Scientist: The starting design is an antibody Fv against the cell division protein ZapA, from a candidate division KSB1 bacterium.

Target: METVKKNVKVNIFGSEYTLVANANDNGEIYKIAEYVDSKMREIQALKPNRPLHQIAILTALNITGELFQLHQQESKDFIDFKTKVKYLADKLELGMLDKPEDDTLLRD

Starting design: VH: EVQLVESGGGLVQPGGSLRLSCAASGFTFDDGYMDWVRQAPGKGLEWVADVNLENDDTIYNQRFKGRFTLSVDRSKNTLYLQMNSLRAEDTAVYYCARRVGSFSPFLYWGQGTLVTVSS VL: DIQMTQSPSSLSASVGDRVTITCKASQDVIFVLAWYQQKPGKAPKLLIYSASRLHTGVPSRFSGSGSGTDFTLTISSLQPEDFATYYCQQSFSRPLTFGQGTKVEIK

Here is the predicted structure of the unmutated complex.
Amino acid sequence: METVKKNVKVNIFGSEYTLVANANDNGEIYKIAEYVDSKMREIQALKPNRPLHQIAILTALNITGELFQLHQQESKDFIDFKTKVKYLADKLELGMLDKPEDDTLLRD
Amino acid sequence: EVQLVESGGGLVQPGGSLRLSCAASGFTFDDGYMDWVRQAPGKGLEWVADVNLENDDTIYNQRFKGRFTLSVDRSKNTLYLQMNSLRAEDTAVYYCARRVGSFSPFLYWGQGTLVTVSS
Amino acid sequence: DIQMTQSPSSLSASVGDRVTITCKASQDVIFVLAWYQQKPGKAPKLLIYSASRLHTGVPSRFSGSGSGTDFTLTISSLQPEDFATYYCQQSFSRPLTFGQGTKVEIK
Repeated sequence: METVKKNVKVNIFGSEYTLVANANDNGEIYKIAEYVDSKMREIQALKPNRPLHQIAILTALNITGELFQLHQQESKDFIDFKTKVKYLADKLELGMLDKPEDDTLLRD
Repeated sequence: EVQLVESGGGLVQPGGSLRLSCAASGFTFDDGYMDWVRQAPGKGLEWVADVNLENDDTIYNQRFKGRFTLSVDRSKNTLYLQMNSLRAEDTAVYYCARRVGSFSPFLYWGQGTLVTVSS
Repeated sequence: DIQMTQSPSSLSASVGDRVTITCKASQDVIFVLAWYQQKPGKAPKLLIYSASRLHTGVPSRFSGSGSGTDFTLTISSLQPEDFATYYCQQSFSRPLTFGQGTKVEIK
């Protein structure tokens, strides 16, 4: 699979960066940059005098925490889906997936 | 420390025009977002428009289809909403609000200014 | 446009009750969801942002949870000053949209 690349300019926390993105990105790189910028500004608002590198590290930690939480939510949704498929299969006498275990982690 | 004070509301006839102002203080008027949000009497909240204070890019709720224009006067730290071709359904309290980033919540709100459109 | 639907539209509860308000987005907003409190004649006040983060100065009896499309605001022990209307709001996509509101009345 080959992808065409292009340079795009984004603004993050008051600075301009030139990034490389797939030509068929449909503007997603701009939305990603805006999300990072928004998180940095929210973190700055909590403690205005924080150095830039700390704001960046806290932003990365915050977004990584969101990623891990979404990953756990997807696991719960998959378990719910398996439960519904088994219910329908039992009504149709098909026999399906293993019964999922409930596995919940709280990050906040 | 951040304060937003709306003014310019009042009674106006259908088809008329009105210009709302939002005087801002307590922050630098050169980054983040400013928004107009309205609330019809006894009803919920409706987003009208925002501006990115860094570059003056504006986005409008399509419901208002060119009748409302948002502008900024940086020398006065003031946000404006020009409302034209007003209709009875535009009767609402209009709030000025601030978000620090594009995905951020409405962190600061003004007290609102009432616009009444009736004969 | 992303529609935000709150349940219930209104409720009555006693001081000390646990109150739960739900908000459902018509499209995935990941965590970009805020909750506001509004008292009659006043502007809304931010309670929760990023789905679960408590805004500075908001009492800890308020909490938020959820991601994607399903969100919950919880008041663990309702106080007399919590009489208000509560709104959820997404900032993931323009137009920014609010739920229709949930009016909480204290007996």

Numbering runs sequentially along each chain. How does it sit?

Colleague: Mostly on helical surface. In CDR-H3, heavy Val100, Phe103 and Ser104 cover the target's Lys31 to Glu42, while light Phe31 reaches target Glu66, Gln69 and Leu70. Every structure and binding outcome here is a prediction, with no measurements behind it.

Scientist: Heavy Phe103 rests on target Lys31, Glu34, Tyr35 and Ser38. Would heavy F103Y with light F31E help or hurt?

Colleague: Hurt badly, by prediction. No reliable pose emerges. Both substitutions add polarity at packing positions, and the new glutamate may repel target Glu66.

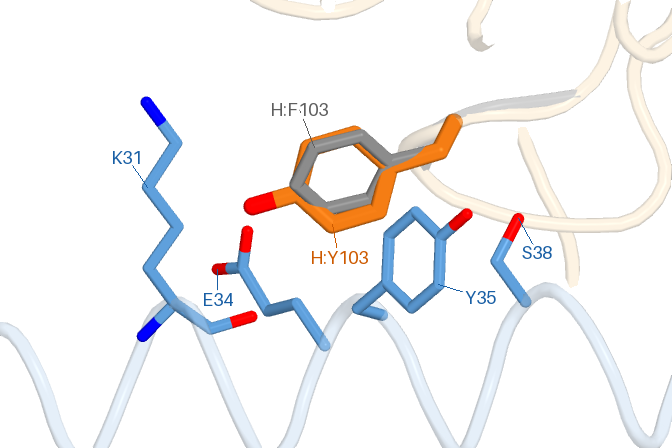
Heavy F103Y overlaid on the earlier pose near target Tyr35 and Ser38, with old side chains gray, new orange and target residues blue. Here and below, any dashes link polar atoms that lie close in one sampled model; only those that persist from model to model count as bonds in the text.

Scientist: Heavy Ser104 hydrogen-bonds to target Ser38 and Glu42. Does a heavy F103Q, S104N variant hold on as well?

Colleague: No, its predicted hold is far weaker, with no dependable placement. Losing the ring or crowding the serine's site could each be responsible.

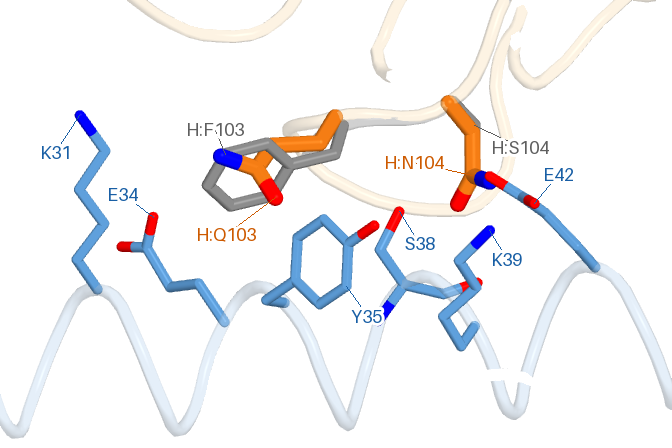
Heavy F103Q and S104N overlaid on the earlier pose near target Tyr35, Ser38 and Glu42.

Scientist: Light Phe92 lies against target Lys31, and light Phe31 against the Leu70 patch. What's the verdict on light F31Y with F92K?

Colleague: Very unfavorable: much weaker predicted binding and an uncertain pose. Lysine facing lysine may repel, though the added hydroxyl could also matter.

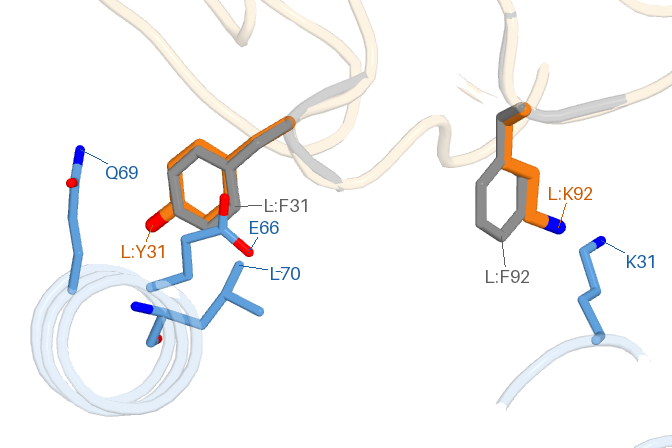
Light F31Y and F92K overlaid on the earlier pose near target Lys31, Glu66, Gln69 and Leu70.

Scientist: Heavy Glu54 grazes target Gly14 and Arg41; light Ile30 packs against target Tyr35. Is binding better after heavy E54K and light I30M?

Colleague: Better, yes, as modelled, so this becomes the current lead. Heavy Lys54 makes no lasting contact, while light Met30 and now light Val32 both meet Tyr35. Heavy Ser102 takes over hydrogen bonding to target Ser38 from heavy Ser104. Flexible methionine may fit the ring better, but neither substitution is isolated.

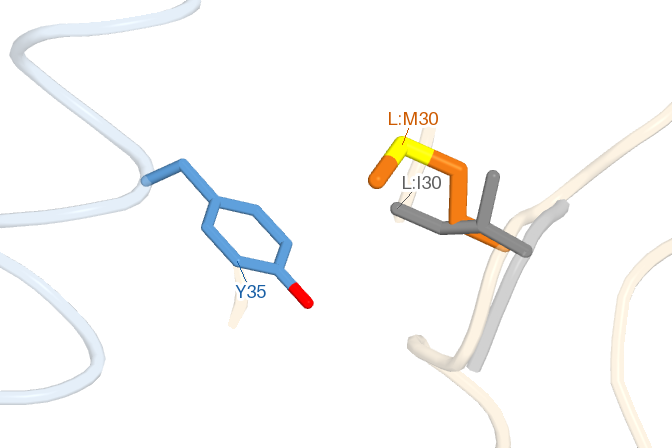
Light I30M beside target Tyr35.

Scientist: Heavy Ser102 also hydrogen-bonds to target Glu34. Light Arg53 bonds to target Asn62 but sits near the like-charged Lys39. Would heavy S102P with light R53N help or hurt?

Colleague: Hurt, the prediction says. Heavy Pro102 packs against Glu34 and Ser38 without hydrogen bonds, and light Asn53 only brushes Asn62. Heavy Ser104 regains Ser38, but the lost bonds probably outweigh that and any relief of repulsion.

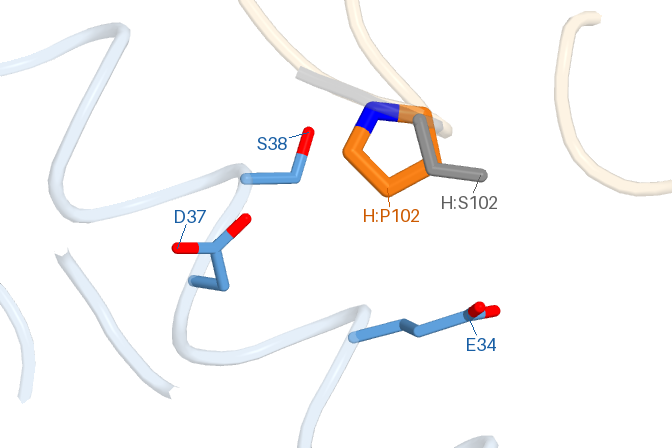
Heavy S102P beside target Glu34, Asp37 and Ser38.

Scientist: Back to the rings on target Tyr35 and Leu70. With heavy F103E and light F31N, does the variant hold on as well as the current lead?

Colleague: No, it is expected to bind far less well, and has no trustworthy pose. Both hydrophobic contacts are presumably sacrificed, and the glutamate would neighbor target Glu34.

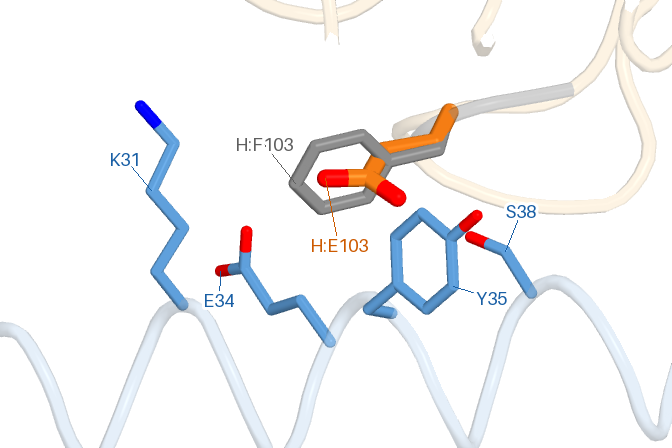
Heavy F103E overlaid on the earlier pose near target Glu34 and Tyr35.

Scientist: Heavy Val100 sits against target Arg41 and Glu42, and light Phe92 against target Lys31. The verdict on heavy V100H with light F92I?

Colleague: Strongly unfavorable in the prediction, with the pose unresolved. Histidine may be too bulky, or isoleucine a poor replacement for a flat ring.

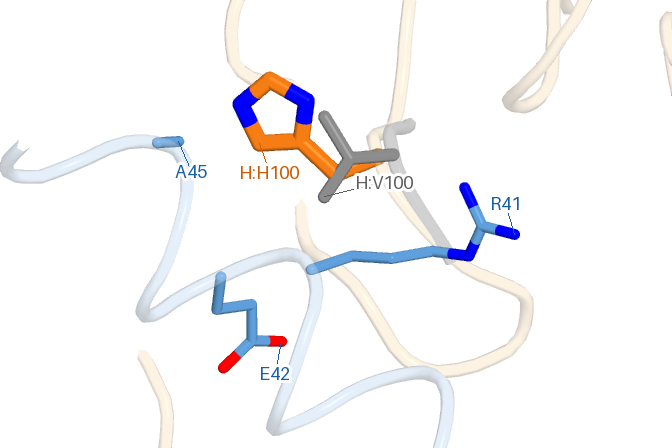
Heavy V100H beside target Arg41, Glu42 and Ala45.

Scientist: Light Tyr49, in the framework, skims target Glu42 and Leu46. Is binding better with light Y49F and F92L, plus heavy S102D at the serine bonded to target Glu34?

Colleague: No, it's predicted to be far worse, with no convincing pose. Aspartate facing Glu34 suggests repulsion, though either light substitution could contribute.

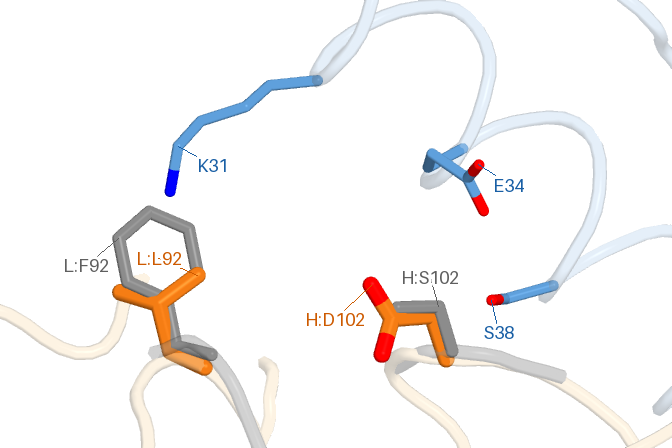
Heavy S102D and light F92L beside target Lys31, Glu34 and Ser38.

Scientist: Heavy Gly101 just reaches target Ser38 and Arg41. Would heavy G101S help or hurt, paired with heavy F103L at the ring on target Tyr35?

Colleague: Neither, really, as computed, so the current lead stays. Heavy Ser101 bonds to Ser38, and heavy Leu103 keeps the ring's contacts except target Lys31, which gains a backbone bond from light Phe92. Heavy Ser102 loses its bond to Ser38, and heavy Ser104 its bond to target Glu42. Gains and losses seem to cancel.

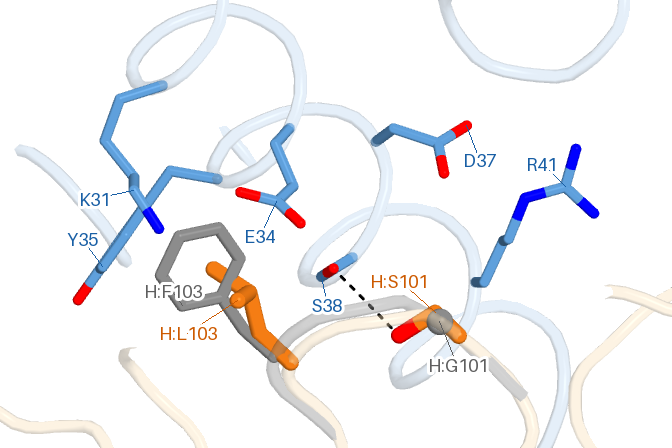
Heavy G101S and F103L beside target Tyr35, Ser38 and Arg41.

Scientist: Heavy Asp31 forms a salt bridge with target Arg41; light His55 has no stable contact. Does the heavy D31Y, light H55L variant hold on as well?

Colleague: Yes, and even better by prediction, making it the current lead. Heavy Tyr31 packs against Arg41 and bonds to target Gln44. Light Leu55 meets target Leu46, joined by heavy Leu107 and light Tyr49. Together, this hydrophobic cluster and the tyrosine plausibly repay the lost salt bridge.

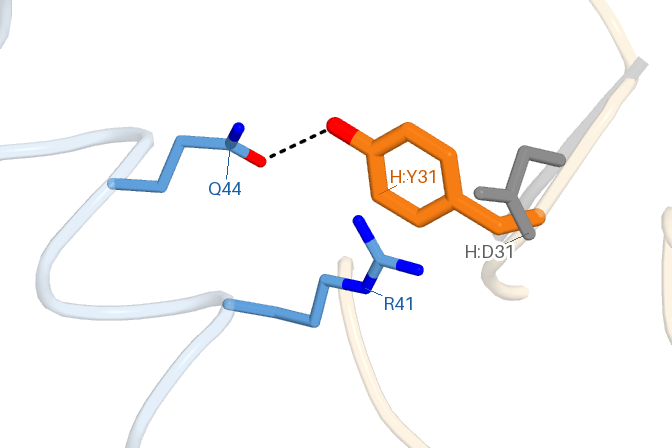
Heavy D31Y beside target Arg41 and Gln44.

Scientist: Heavy Phe103 now packs against target Glu34 and Tyr35, and heavy Pro105 grazes target Glu42. The verdict on heavy F103I with P105Y?

Colleague: Unfavorable: far weaker computed binding, without a settled pose. Isoleucine branches close to the backbone, and replacing proline could reshape the loop.

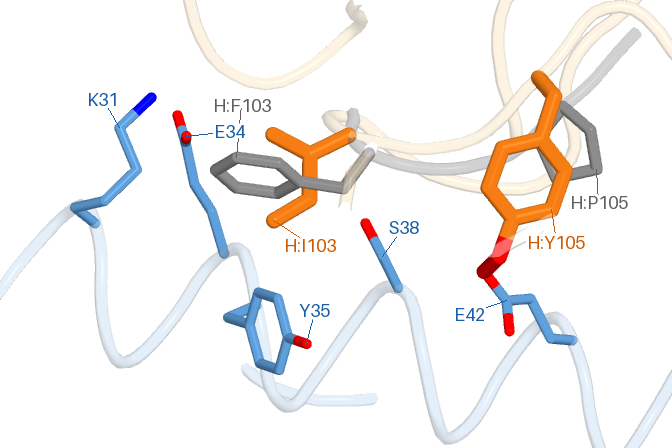
Heavy F103I and P105Y beside target Tyr35, Ser38 and Glu42.

Scientist: Heavy Leu107 touches target Leu46, and light Phe31 still covers the Leu70 patch. Is binding better after heavy L107I and light F31L?

Colleague: No, it's modelled as worse. Light Leu31 keeps the same partners, but heavy Ile107 and light Tyr49 lose Leu46. Light Met30 also leaves target Tyr35, and heavy Tyr31 loses its bond to target Gln44. Shape seems to matter as well as hydrophobicity.

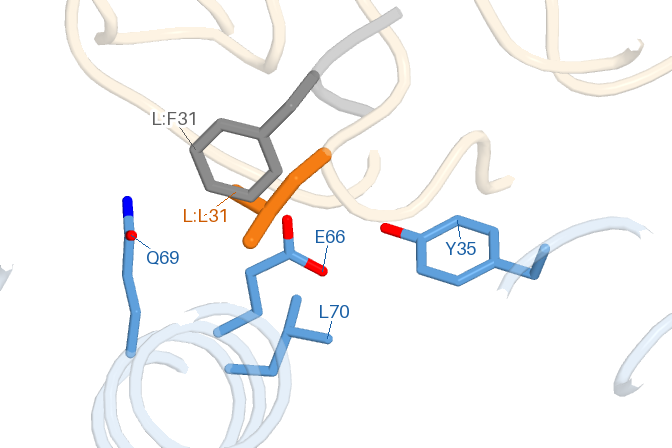
Light F31L beside target Tyr35, Glu66, Gln69 and Leu70.

Scientist: Heavy Asn55 and light Leu96 make no persistent contact, unlike heavy Phe103 on target Glu34 and Tyr35. Would heavy N55S and F103L with light L96P help or hurt?

Colleague: Help, according to the prediction, and all three enter the current lead. Heavy Leu103 adds packing on target Ser38, while heavy Ser55 and light Pro96 stay off the target. Heavy Val100 gains target Ala45, heavy Pro105 packs against target Glu42, and light Phe92 bonds to target Lys31. The loops may seat better, but F103L came out even alongside G101S, so it can't take sole credit.

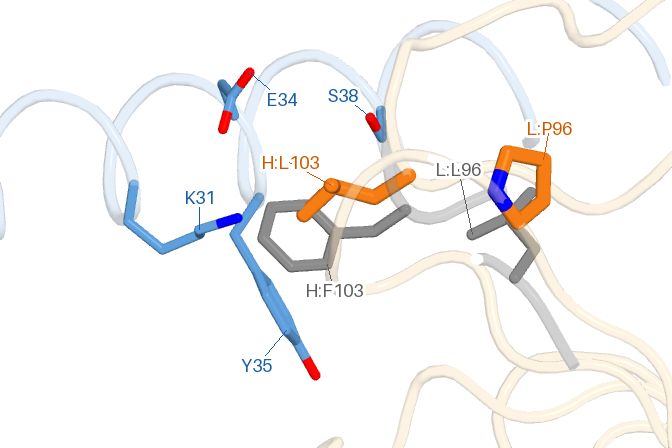
Heavy F103L and light L96P, with target Lys31, Glu34, Tyr35 and Ser38.

Scientist: Heavy Ser102 bonds to target Glu34 and Ser38; light Tyr49 lies on target Leu46. Does a heavy S102G, light Y49K variant hold on as well?

Colleague: No, its predicted grip is much weaker. Heavy Gly102 keeps only the backbone bond to Ser38. Light Lys49 trades Leu46 for a salt bridge with target Glu42, and heavy Pro105 and Leu107 lose their packing. The charge pair apparently can't cover those losses.

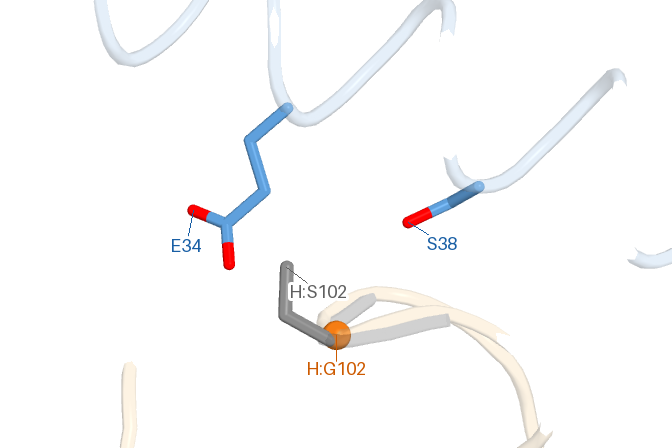
Heavy S102G beside target Glu34 and Ser38.

Scientist: Light Tyr49 and Leu55 both touch target Leu46. The verdict on light Y49R with L55F?

Colleague: Unfavorable: much weaker predicted binding. Light Arg49 pairs with target Glu42, but both changed residues and heavy Leu107 lose Leu46. Again, the hydrophobic cluster looks more valuable than a salt bridge.

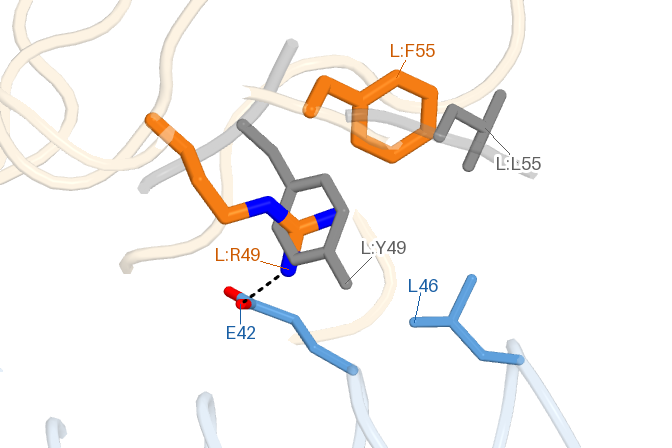
Light Y49R and L55F beside target Glu42 and Leu46.

Scientist: Heavy Gly101 lies close to target Ser38, and heavy Leu103 against target Glu34, Tyr35 and Ser38. Is binding better after heavy G101L and L103I?

Colleague: No, it's computed to be far worse, with no reliable pose. Position 101 may have room for serine but not leucine, and both variants with isoleucine at 103 fare badly.

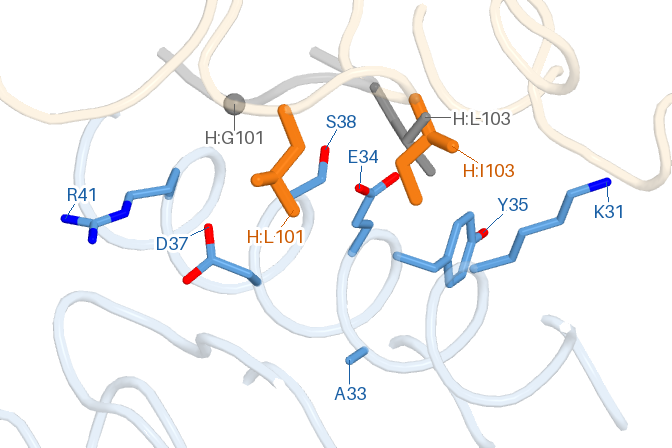
Heavy G101L and L103I beside target Tyr35, Ser38 and Arg41.

Scientist: Which design is best overall?

Colleague: The current lead, with heavy D31Y, E54K, N55S and F103L and light I30M, H55L and L96P. It has a confident modelled interface and far better predicted binding than the start.

Final design: VH: EVQLVESGGGLVQPGGSLRLSCAASGFTFDYGYMDWVRQAPGKGLEWVADVNLKSDDTIYNQRFKGRFTLSVDRSKNTLYLQMNSLRAEDTAVYYCARRVGSLSPFLYWGQGTLVTVSS VL: DIQMTQSPSSLSASVGDRVTITCKASQDVMFVLAWYQQKPGKAPKLLIYSASRLLTGVPSRFSGSGSGTDFTLTISSLQPEDFATYYCQQSFSRPPTFGQGTKVEIK

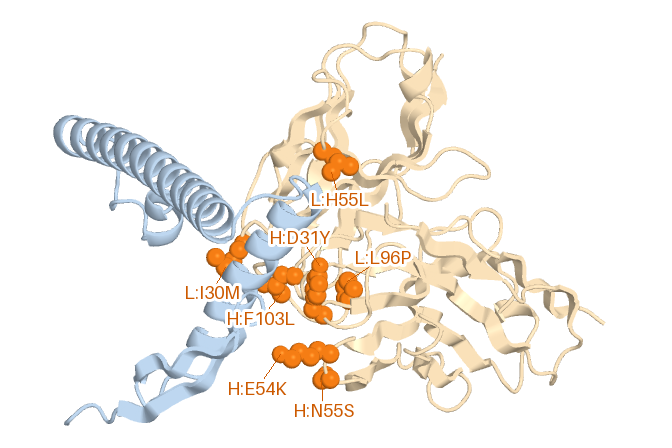
The final complex, target pale blue and binder pale orange, with side chains changed from the start as orange spheres.

Scientist: So what does this target want?

Colleague: The predictions favor hydrophobic cover along its helices. Target Tyr35 takes heavy Leu103 or Phe103, with light Met30 and Val32. Target Leu46 takes heavy Leu107 and light Tyr49 and Leu55. They favor light Phe31 on target Leu70, light Phe92 on target Lys31, and heavy Tyr31 and Val100 on target Arg41. Small hydrogen-bonding serines at heavy 102 and 104 suit target Glu34, Ser38 and Glu42.

Since substitutions came in groups, individual blame is uncertain. Still, the predictions argue against polar residues at heavy 103 or light 31, isoleucine at heavy 103, bulk at heavy 100 or 101, and trading Leu46 packing for a salt bridge.